Researcher: The target is an FAD-binding oxidoreductase from Pseudomonadota, possibly just one domain, and the binder is a 78-residue minibinder.

Target: RLYPQPEAVSAAVCNFPTLDAAVQSVIGIIQMGVPVARVEFMDAASVRSVNLHSKLTLRETPLLVFEFHGSPAGVQEQAETVQAITAEHGGMDFEWA

Starting design: QNKLSKSEFDSIFSFPMLRVLAHVIVKQFAKNNGISKKERKKLFEEFMEEFAKTGSSSLADFLDMLFDYLDKYLEENQ

Computed backbone of the complex, before any changes:
């Protein structure tokens, strides 16, 4: 007898050259109907703080973090669609896991 | 319905969101310090396991703990 499958959860992060580019990406994601569970923002100053504390060279631009829920295939589809939309608006350094 | 955080600058992130941030940070840390892919994955997983024990969702707590963890790694391996 099969048990219910647990919901898959994943997240992605993407940098943008400007705040406006990040905002336009979110608008595009909403217009496409991608059911992103959460979106969070980190400004360039916060990224700079990370770099200064840890001696890293992360891209010091606004970034968005997206959270996806669904079946494993559904999560992958959401991540791929979001990646494409962010890229159309100048998104950089897209990572998901 | 608006799924975005109203504050946008809220320091509360979900565990999956913090996990992807740790992934990016640890990846560059490892590249900068010549750390093997195997050791990078070990460091990442060990940190995430320790952070999960705190029960915190605070971005500030996460970054503070992560920076301390990376600093200690360098001190022990230089």
């Amino acid at each position: 007898r099969l048990y219910p499958q647990p919901e898959a959860v994943s997240a992605a992060v993407c940098n943008f050259p400007t705040l406006d580019a990040a905002v336009q990406s979110v608008i595009g994601i909403i217009q496409m109907g991608v059911p992103v569970a959460r979106v969070e923002f980190m400004d360039a100053a916060s990224v700079r703080s990370v770099n200064l504390h840890s001696k890293l060279t992360l891209r010091e631009t606004p970034l968005l973090v997206f959270e996806f829920h669904g079946s494993p295939a559904g999560v992958q589809e959401q991540a791929e669609t979001v990646q494409a939309i962010t890229a159309e608006h100048g998104g950089m350094d897209f990572e998901w896991a | 319905q608006n799924k975005l955080s109203k504050s946008e600058f809220d320091s509360i992130f979900s565990f999956p969101m913090l996990r992807v941030l740790a992934h990016v940070i640890v990846k560059q840390f490892a590249k900068n310090n010549g750390i093997s892919k195997k050791e990078r994955k070990k460091l990442f997983e060990e940190f995430m396991e320790e952070f999960a024990k705190t029960g915190s969702s605070s971005l500030a707590d996460f970054l503070d703990m992560l920076f301390d963890y990376l600093d200690k790694y360098l001190e022990e391996n230089q």

How does the binder sit?

Modeller: Its first helix lies across the target's strands. Binder M17 nestles among target R38, V39, E40, V65, F66 and E67, while binder V20 covers target A11 to V13. Farther along, binder Q28 meets the target's L56–L58 loop. From the third helix, binder F67 rests against a target helix. Every structure and outcome here is a model's prediction, plausible but untested by experiment.

Researcher: The first mutant has K3→A and S5→E, in the binder's opening loop, where neither residue keeps a steady hold on the target. What happens?

Modeller: Computed binding stays about level. The replacements make no lasting contact either, which probably explains it.

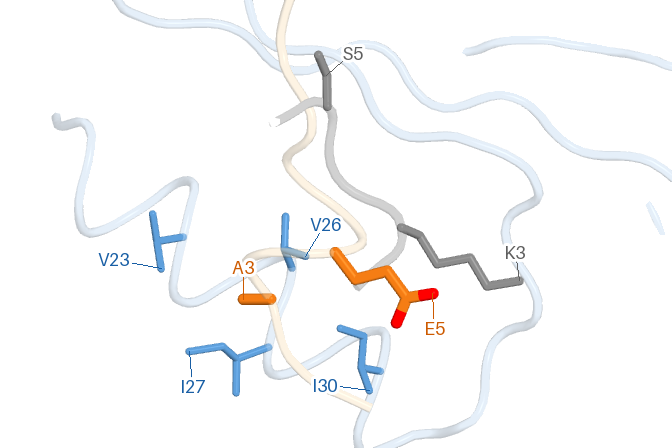
K3→A and S5→E near target V23, V26, I27 and I30, with the old binder overlaid on the new pose, old side chains gray, new ones orange and target residues blue. Only one of the repeated predictions is pictured each time, with dashes for its possible hydrogen bonds; a bond that most other predictions lack is treated as absent in the text.

Researcher: What about M17→F with K27→I? Binder M17 lies on the strands, and binder K27 forms a salt bridge with target E95.

Modeller: This mutant is far less likely to bind, by the model, and has no reliable pose. A rigid ring may not fit where flexible methionine does, and isoleucine cannot pair with a charge. Either edit could be responsible.

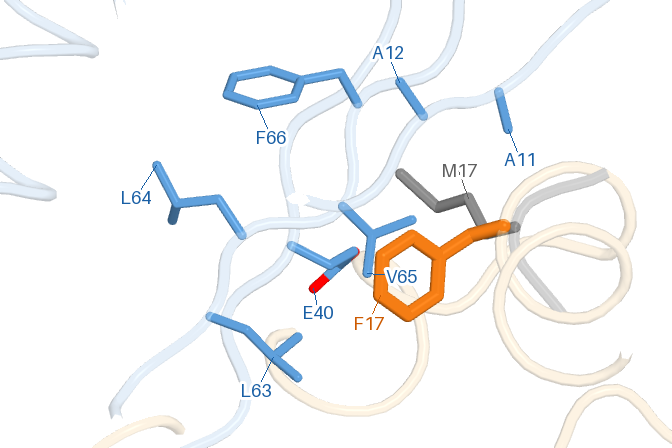
M17→F overlaid on the earlier pose, near target A11, E40, V65 and F66.

Researcher: And F9→V with P16→A? Binder F9 is a loop residue with no steady contact, and binder P16, early in the first helix, touches target V9.

Modeller: Computed binding drops sharply, and the model cannot place the binder with confidence. The ring or the proline might help shape this stretch, but the contacts alone don't explain such a loss.

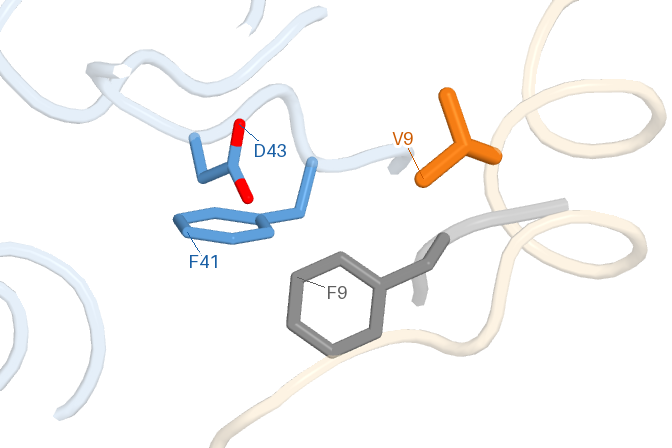
F9→V overlaid on the earlier pose, near target F41 and D43.

Researcher: Next is Q28→N. The glutamine lies against target L56, T57 and L58, hydrogen bonding to T57 and to the backbone of T57 and L58.

Modeller: Computed binding goes up a great deal, and this becomes the current lead. Asparagine keeps the hydrogen bonds to T57 and still touches L58, giving up L56 and the L58 backbone bond. Binder N32 now bonds to T57 too, while binder F13 leaves target V65. Being one carbon shorter, the amide probably lets the helix settle better against the loop.

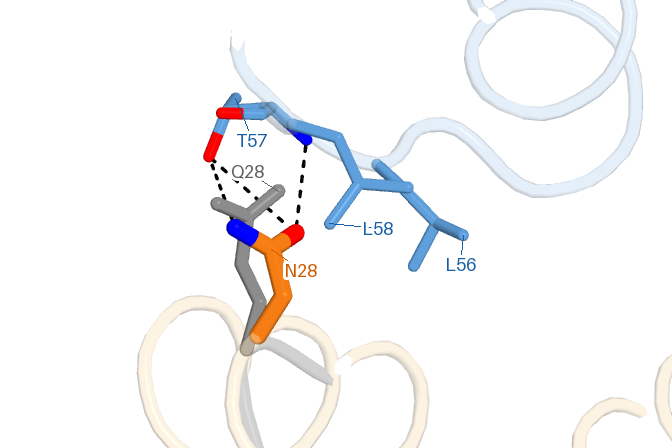
Q28→N beside target L56, T57 and L58.

Researcher: With N28 in place, what does F67→I do? The ring sits on target V50, H53 and S54.

Modeller: The binder becomes much less likely to bind, by the model. Isoleucine touches target S54 and L56 but misses V50 and H53, and binder I25 picks up L56. A short, branched side chain seems unable to cover the helix as a flat ring does.

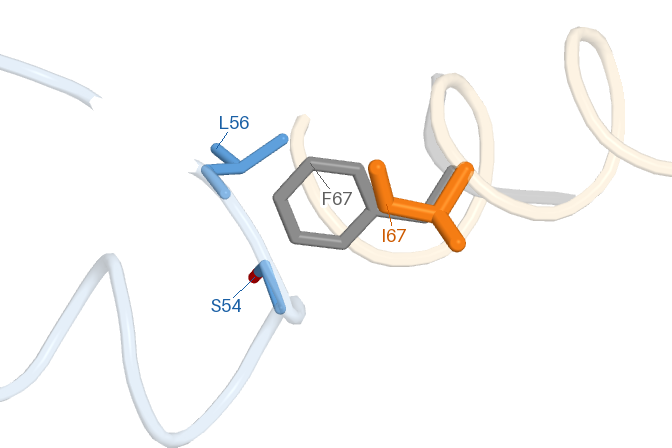
F67→I near target S54 and L56, with the old binder overlaid on the new pose.

Researcher: Also in the third helix, binder L63 touches target V50. How does L63→F fare?

Modeller: There is no real change in computed binding. The ring keeps V50 and reaches target M42, so there appears to be room for it, but the current lead stays.

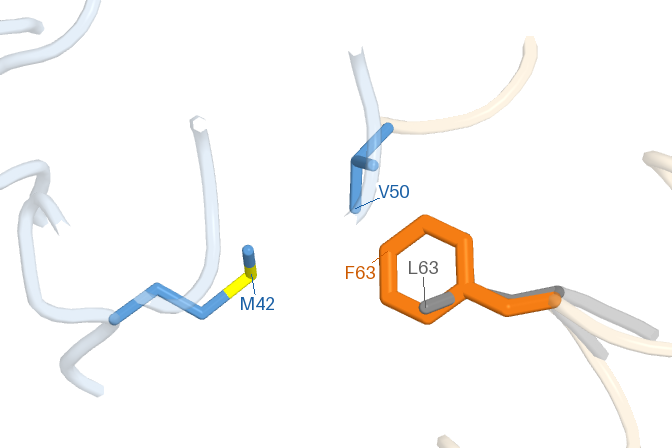
L63→F with target M42 and V50.

Researcher: Suppose L63→F comes with I12→H. Binder I12, in the opening loop, hydrogen bonds through its backbone to target R38.

Modeller: That pair is more likely to bind, by the model, and both edits enter the current lead. H12 keeps the backbone bond, and F63 again touches target M42 and V50. Since L63→F alone is neutral, the gain presumably comes from histidine or the combination. A polar side chain may suit an exposed spot, though no new H12 contact accounts for it.

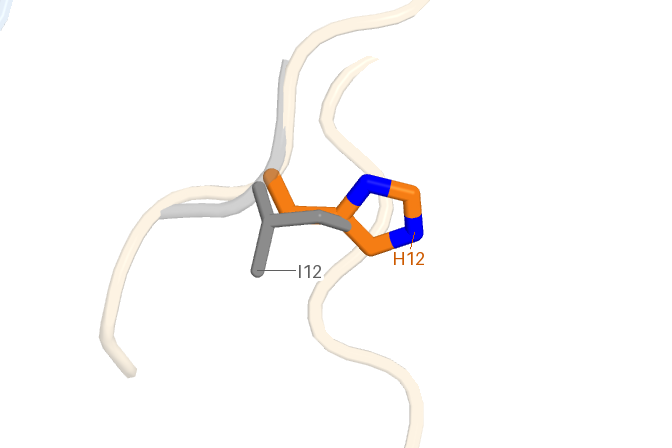
I12→H, with no target residue close enough to be drawn.

Researcher: Now F67→Q with L70→Q. Binder F67 covers target V50, H53 and S54, and nearby L70 just grazes S54.

Modeller: Computed binding falls steeply. Q67 lies on target S54 and K55, and Q70 brushes K55 and L56. Binder N28 loses a bond to target T57 and its contact with L58, and binder F29 loses L56, despite new packing by binder F13 and I25. Losing the ring is a likely cause, given the isoleucine result, although L70→Q may contribute.

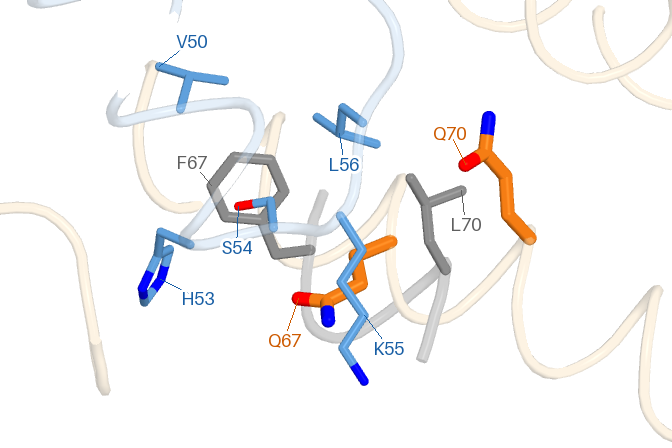
F67→Q and L70→Q near target V50 and H53 to L56.

Researcher: How about P16→A with N32→I? The proline touches target V9, and the asparagine, late in the first helix, hydrogen bonds to target T57.

Modeller: The mutant is about as likely to bind as the current lead, by the model. A16 skims target V9, S10 and A11, while I32 rests on target L56 and T57. That packing may make up for the lost hydrogen bond.

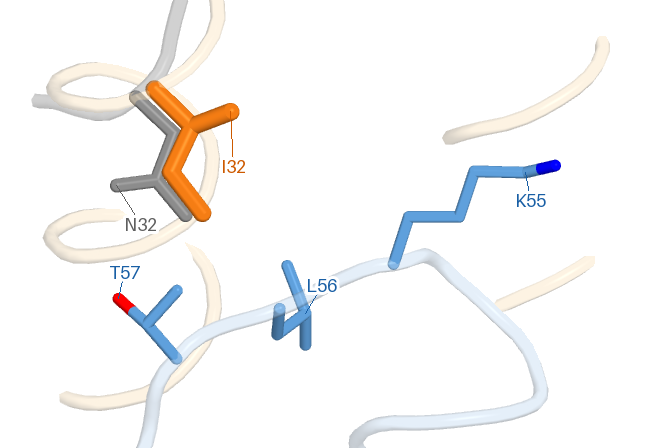
N32→I beside target K55, L56 and T57.

Researcher: Binder F13, in the opening loop, leans on target E40. What comes of F13→M?

Modeller: Computed binding holds steady, so F13 stays. Methionine keeps E40 and adds target V65, suggesting that a sizeable nonpolar side chain serves here without being aromatic.

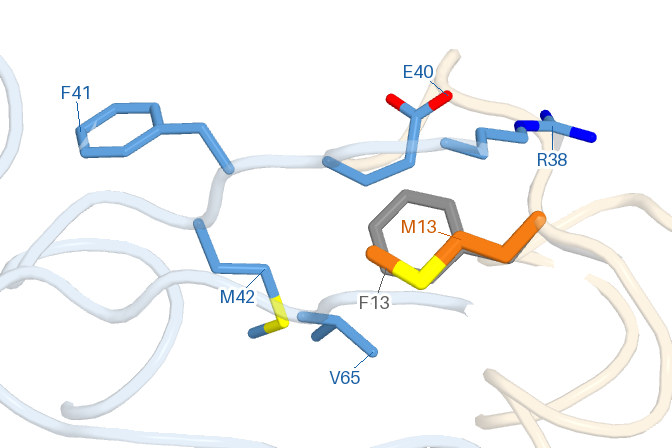
F13→M among target R38, E40, M42 and V65.

Researcher: And F13→Y with M17→Y? Binder F13 touches target E40, and M17 spans the target's R38–E40 and V65–E67 strands.

Modeller: By the model, this one is far less likely to bind. Y13 still meets E40, but Y17 keeps only E40 and V65. Binder H12 loses its bond to target R38 and binder L21 leaves V65, while binder I25 gains target V50. A ring at 17 may prop the helix off the strands, consistent with the M17→F mutant, but neither ring is tested alone.

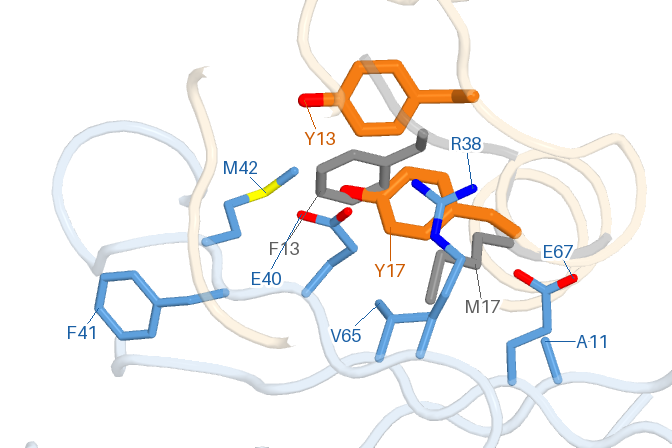
M17→Y and F13→Y near target R38, E40, V65 and E67.

Researcher: What does P16→A do by itself, where proline meets target V9?

Modeller: It leaves computed binding essentially unchanged. Alanine only brushes target V9, S10 and A11, so the proline seems dispensable. That casts suspicion on F9→V in the earlier pair, though the background differs. In the current lead, binder F9 lies against the target helix carrying S46.

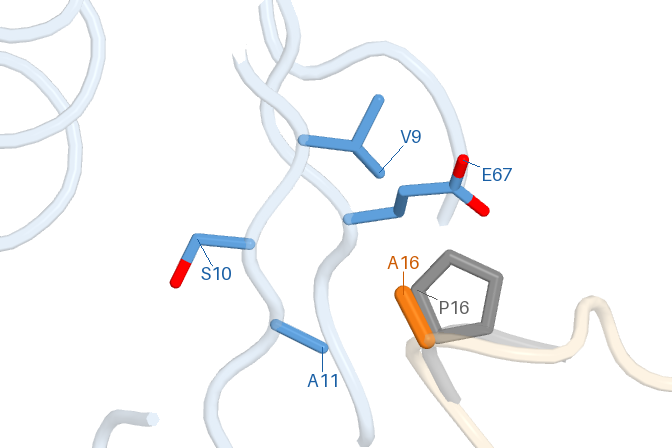
P16→A near target V9, S10, A11 and E67.

Researcher: Consider M17→Q with N32→I, changing both the methionine on the strands and the asparagine bonded to target T57.

Modeller: Computed binding is much the same. Q17 lies against target R38, E40, V65 and E67, hydrogen bonding to R38 and the V65 backbone. I32 again covers target L56 and T57, and binder F13 regains V65. Glutamine is slender and flexible like methionine, which probably lets it fit.

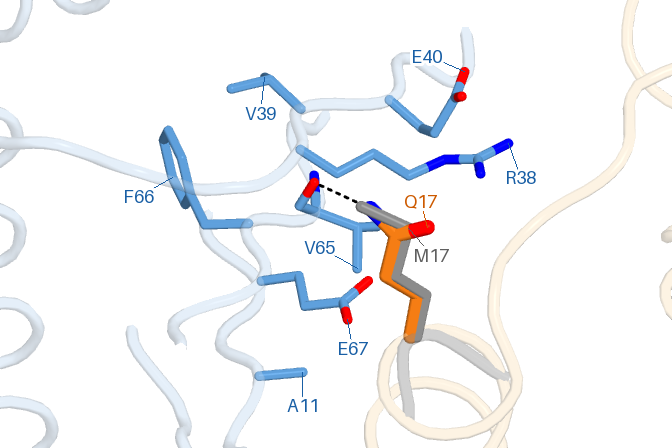
M17→Q among target R38 to E40 and V65 to E67.

Researcher: What of S14→Y with N28→Y? Binder S14, just before the first helix, hydrogen bonds to target E67, and N28 bonds to target T57.

Modeller: The predicted chance of binding plunges, and no trustworthy pose emerges. Both edits put a large ring where a small polar group makes a close hydrogen bond. Crowding is plausible at either site, and the two can't be separated.

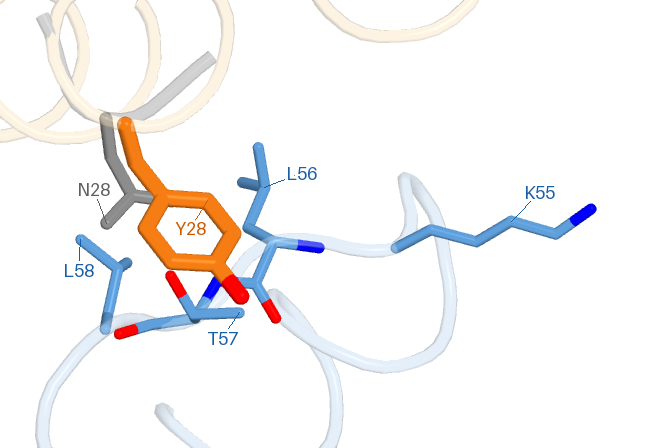
N28→Y overlaid on the earlier pose, beside target K55 to L58.

Researcher: And M17→Q alone, replacing the methionine that spans those two target strands?

Modeller: Computed binding neither rises nor falls appreciably. Glutamine again bonds to target R38 and the V65 backbone, and binder F13 picks up V65. The new bonds may offset the lost packing on target V39 and F66. The current lead keeps methionine.

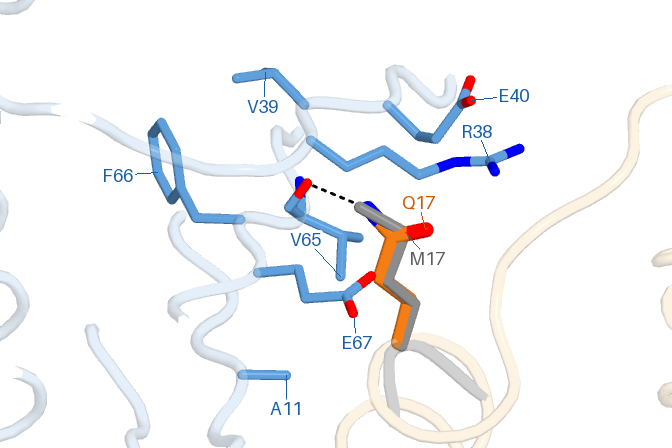
M17→Q with target R38, E40, V65 and E67.

Researcher: Then there is N32→F, at the binder position that hydrogen bonds to target T57.

Modeller: Computed binding goes down. The ring touches T57 without bonding to it. Isoleucine also gives up that bond and is tolerated, so the difference may be that phenylalanine is bulkier and makes no compensating contact with target L56.

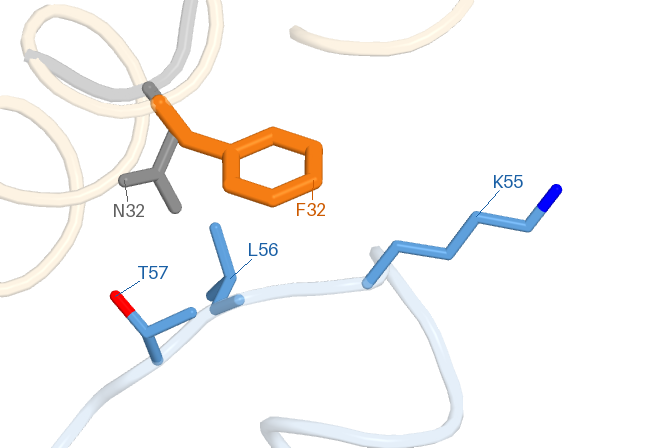
N32→F beside target K55, L56 and T57.

Researcher: How do E8→F and S14→A fare together? In the current lead, binder E8 hydrogen bonds to target S49, and binder S14 to target E67.

Modeller: They leave the design much less likely to bind, by the model. Both bonds go: F8 lies on target M42 and S46, and A14 hardly reaches target R38 and E67. Binder F9 loses S46 and binder F63 loses M42, so the new ring may displace its neighbours. The missing serine hydroxyl could matter as much.

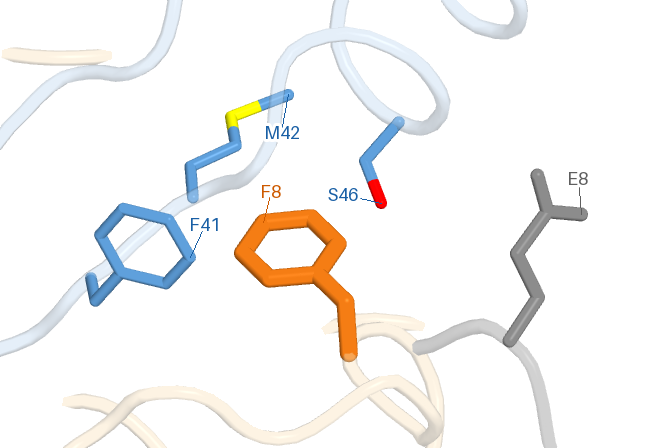
E8→F near target F41, M42 and S46, with the old binder overlaid on the new pose.

Researcher: What about F13→A with F29→A? Binder F13 rests on target E40, and F29, in the first helix, on target L56.

Modeller: There is a large fall in computed binding. A13 has no lasting contact, and A29 scarcely meets L56. Binder F9 loses target S46 and binder M17 loses target V39 and F66, while binder S7 and I25 gain contacts with the target helix. Removing both rings probably leaves gaps that shift the binder, though each edit's share is unknown.

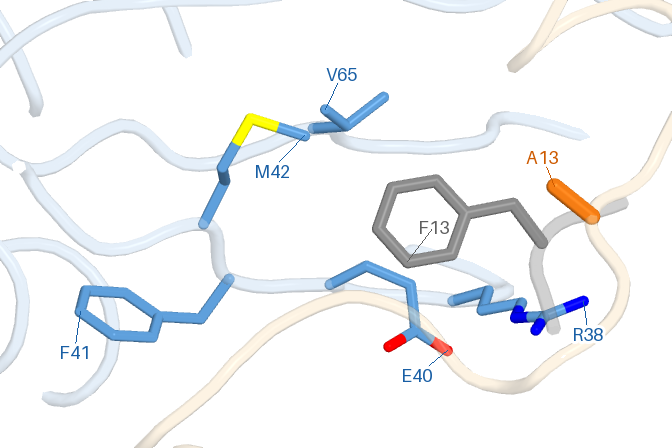
F13→A near target R38, E40, M42 and V65.

Researcher: Which design comes out best overall?

Modeller: The one carrying I12→H, Q28→N and L63→F. By the model, it is far more likely to bind than the starting design, and its interface is predicted with confidence.

Final design: QNKLSKSEFDSHFSFPMLRVLAHVIVKNFAKNNGISKKERKKLFEEFMEEFAKTGSSSLADFFDMLFDYLDKYLEENQ

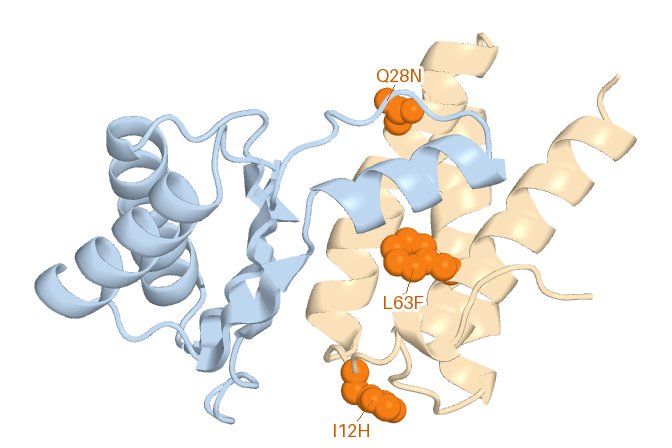
The whole final complex, with the target pale blue, the binder pale orange and side chains that differ from the start as orange spheres.

Researcher: So what does this target want from a binder?

Modeller: The predictions favor a slender, flexible side chain at binder 17, methionine or glutamine, across the target's strands. Against the target loop around T57, they favor asparagine at binder 28, the clearest single gain, with asparagine or isoleucine at 32. On the target helix around V50, they favor phenylalanine at binder 67, with leucine or phenylalanine at 63.

In the binder's opening loop, they support histidine at 12, at least alongside F63, and phenylalanine or methionine at 13. Binder 3, 5 and 16 tolerate the replacements tried. Binder E8, F9, S14, K27 and F29 look worth keeping, although each is only changed as part of a pair.

The predictions argue against losing the ring at binder 67 or adding one at 32. Less certainly, because those edits are paired, they also disfavor rings at binder 8, 14, 17 and 28.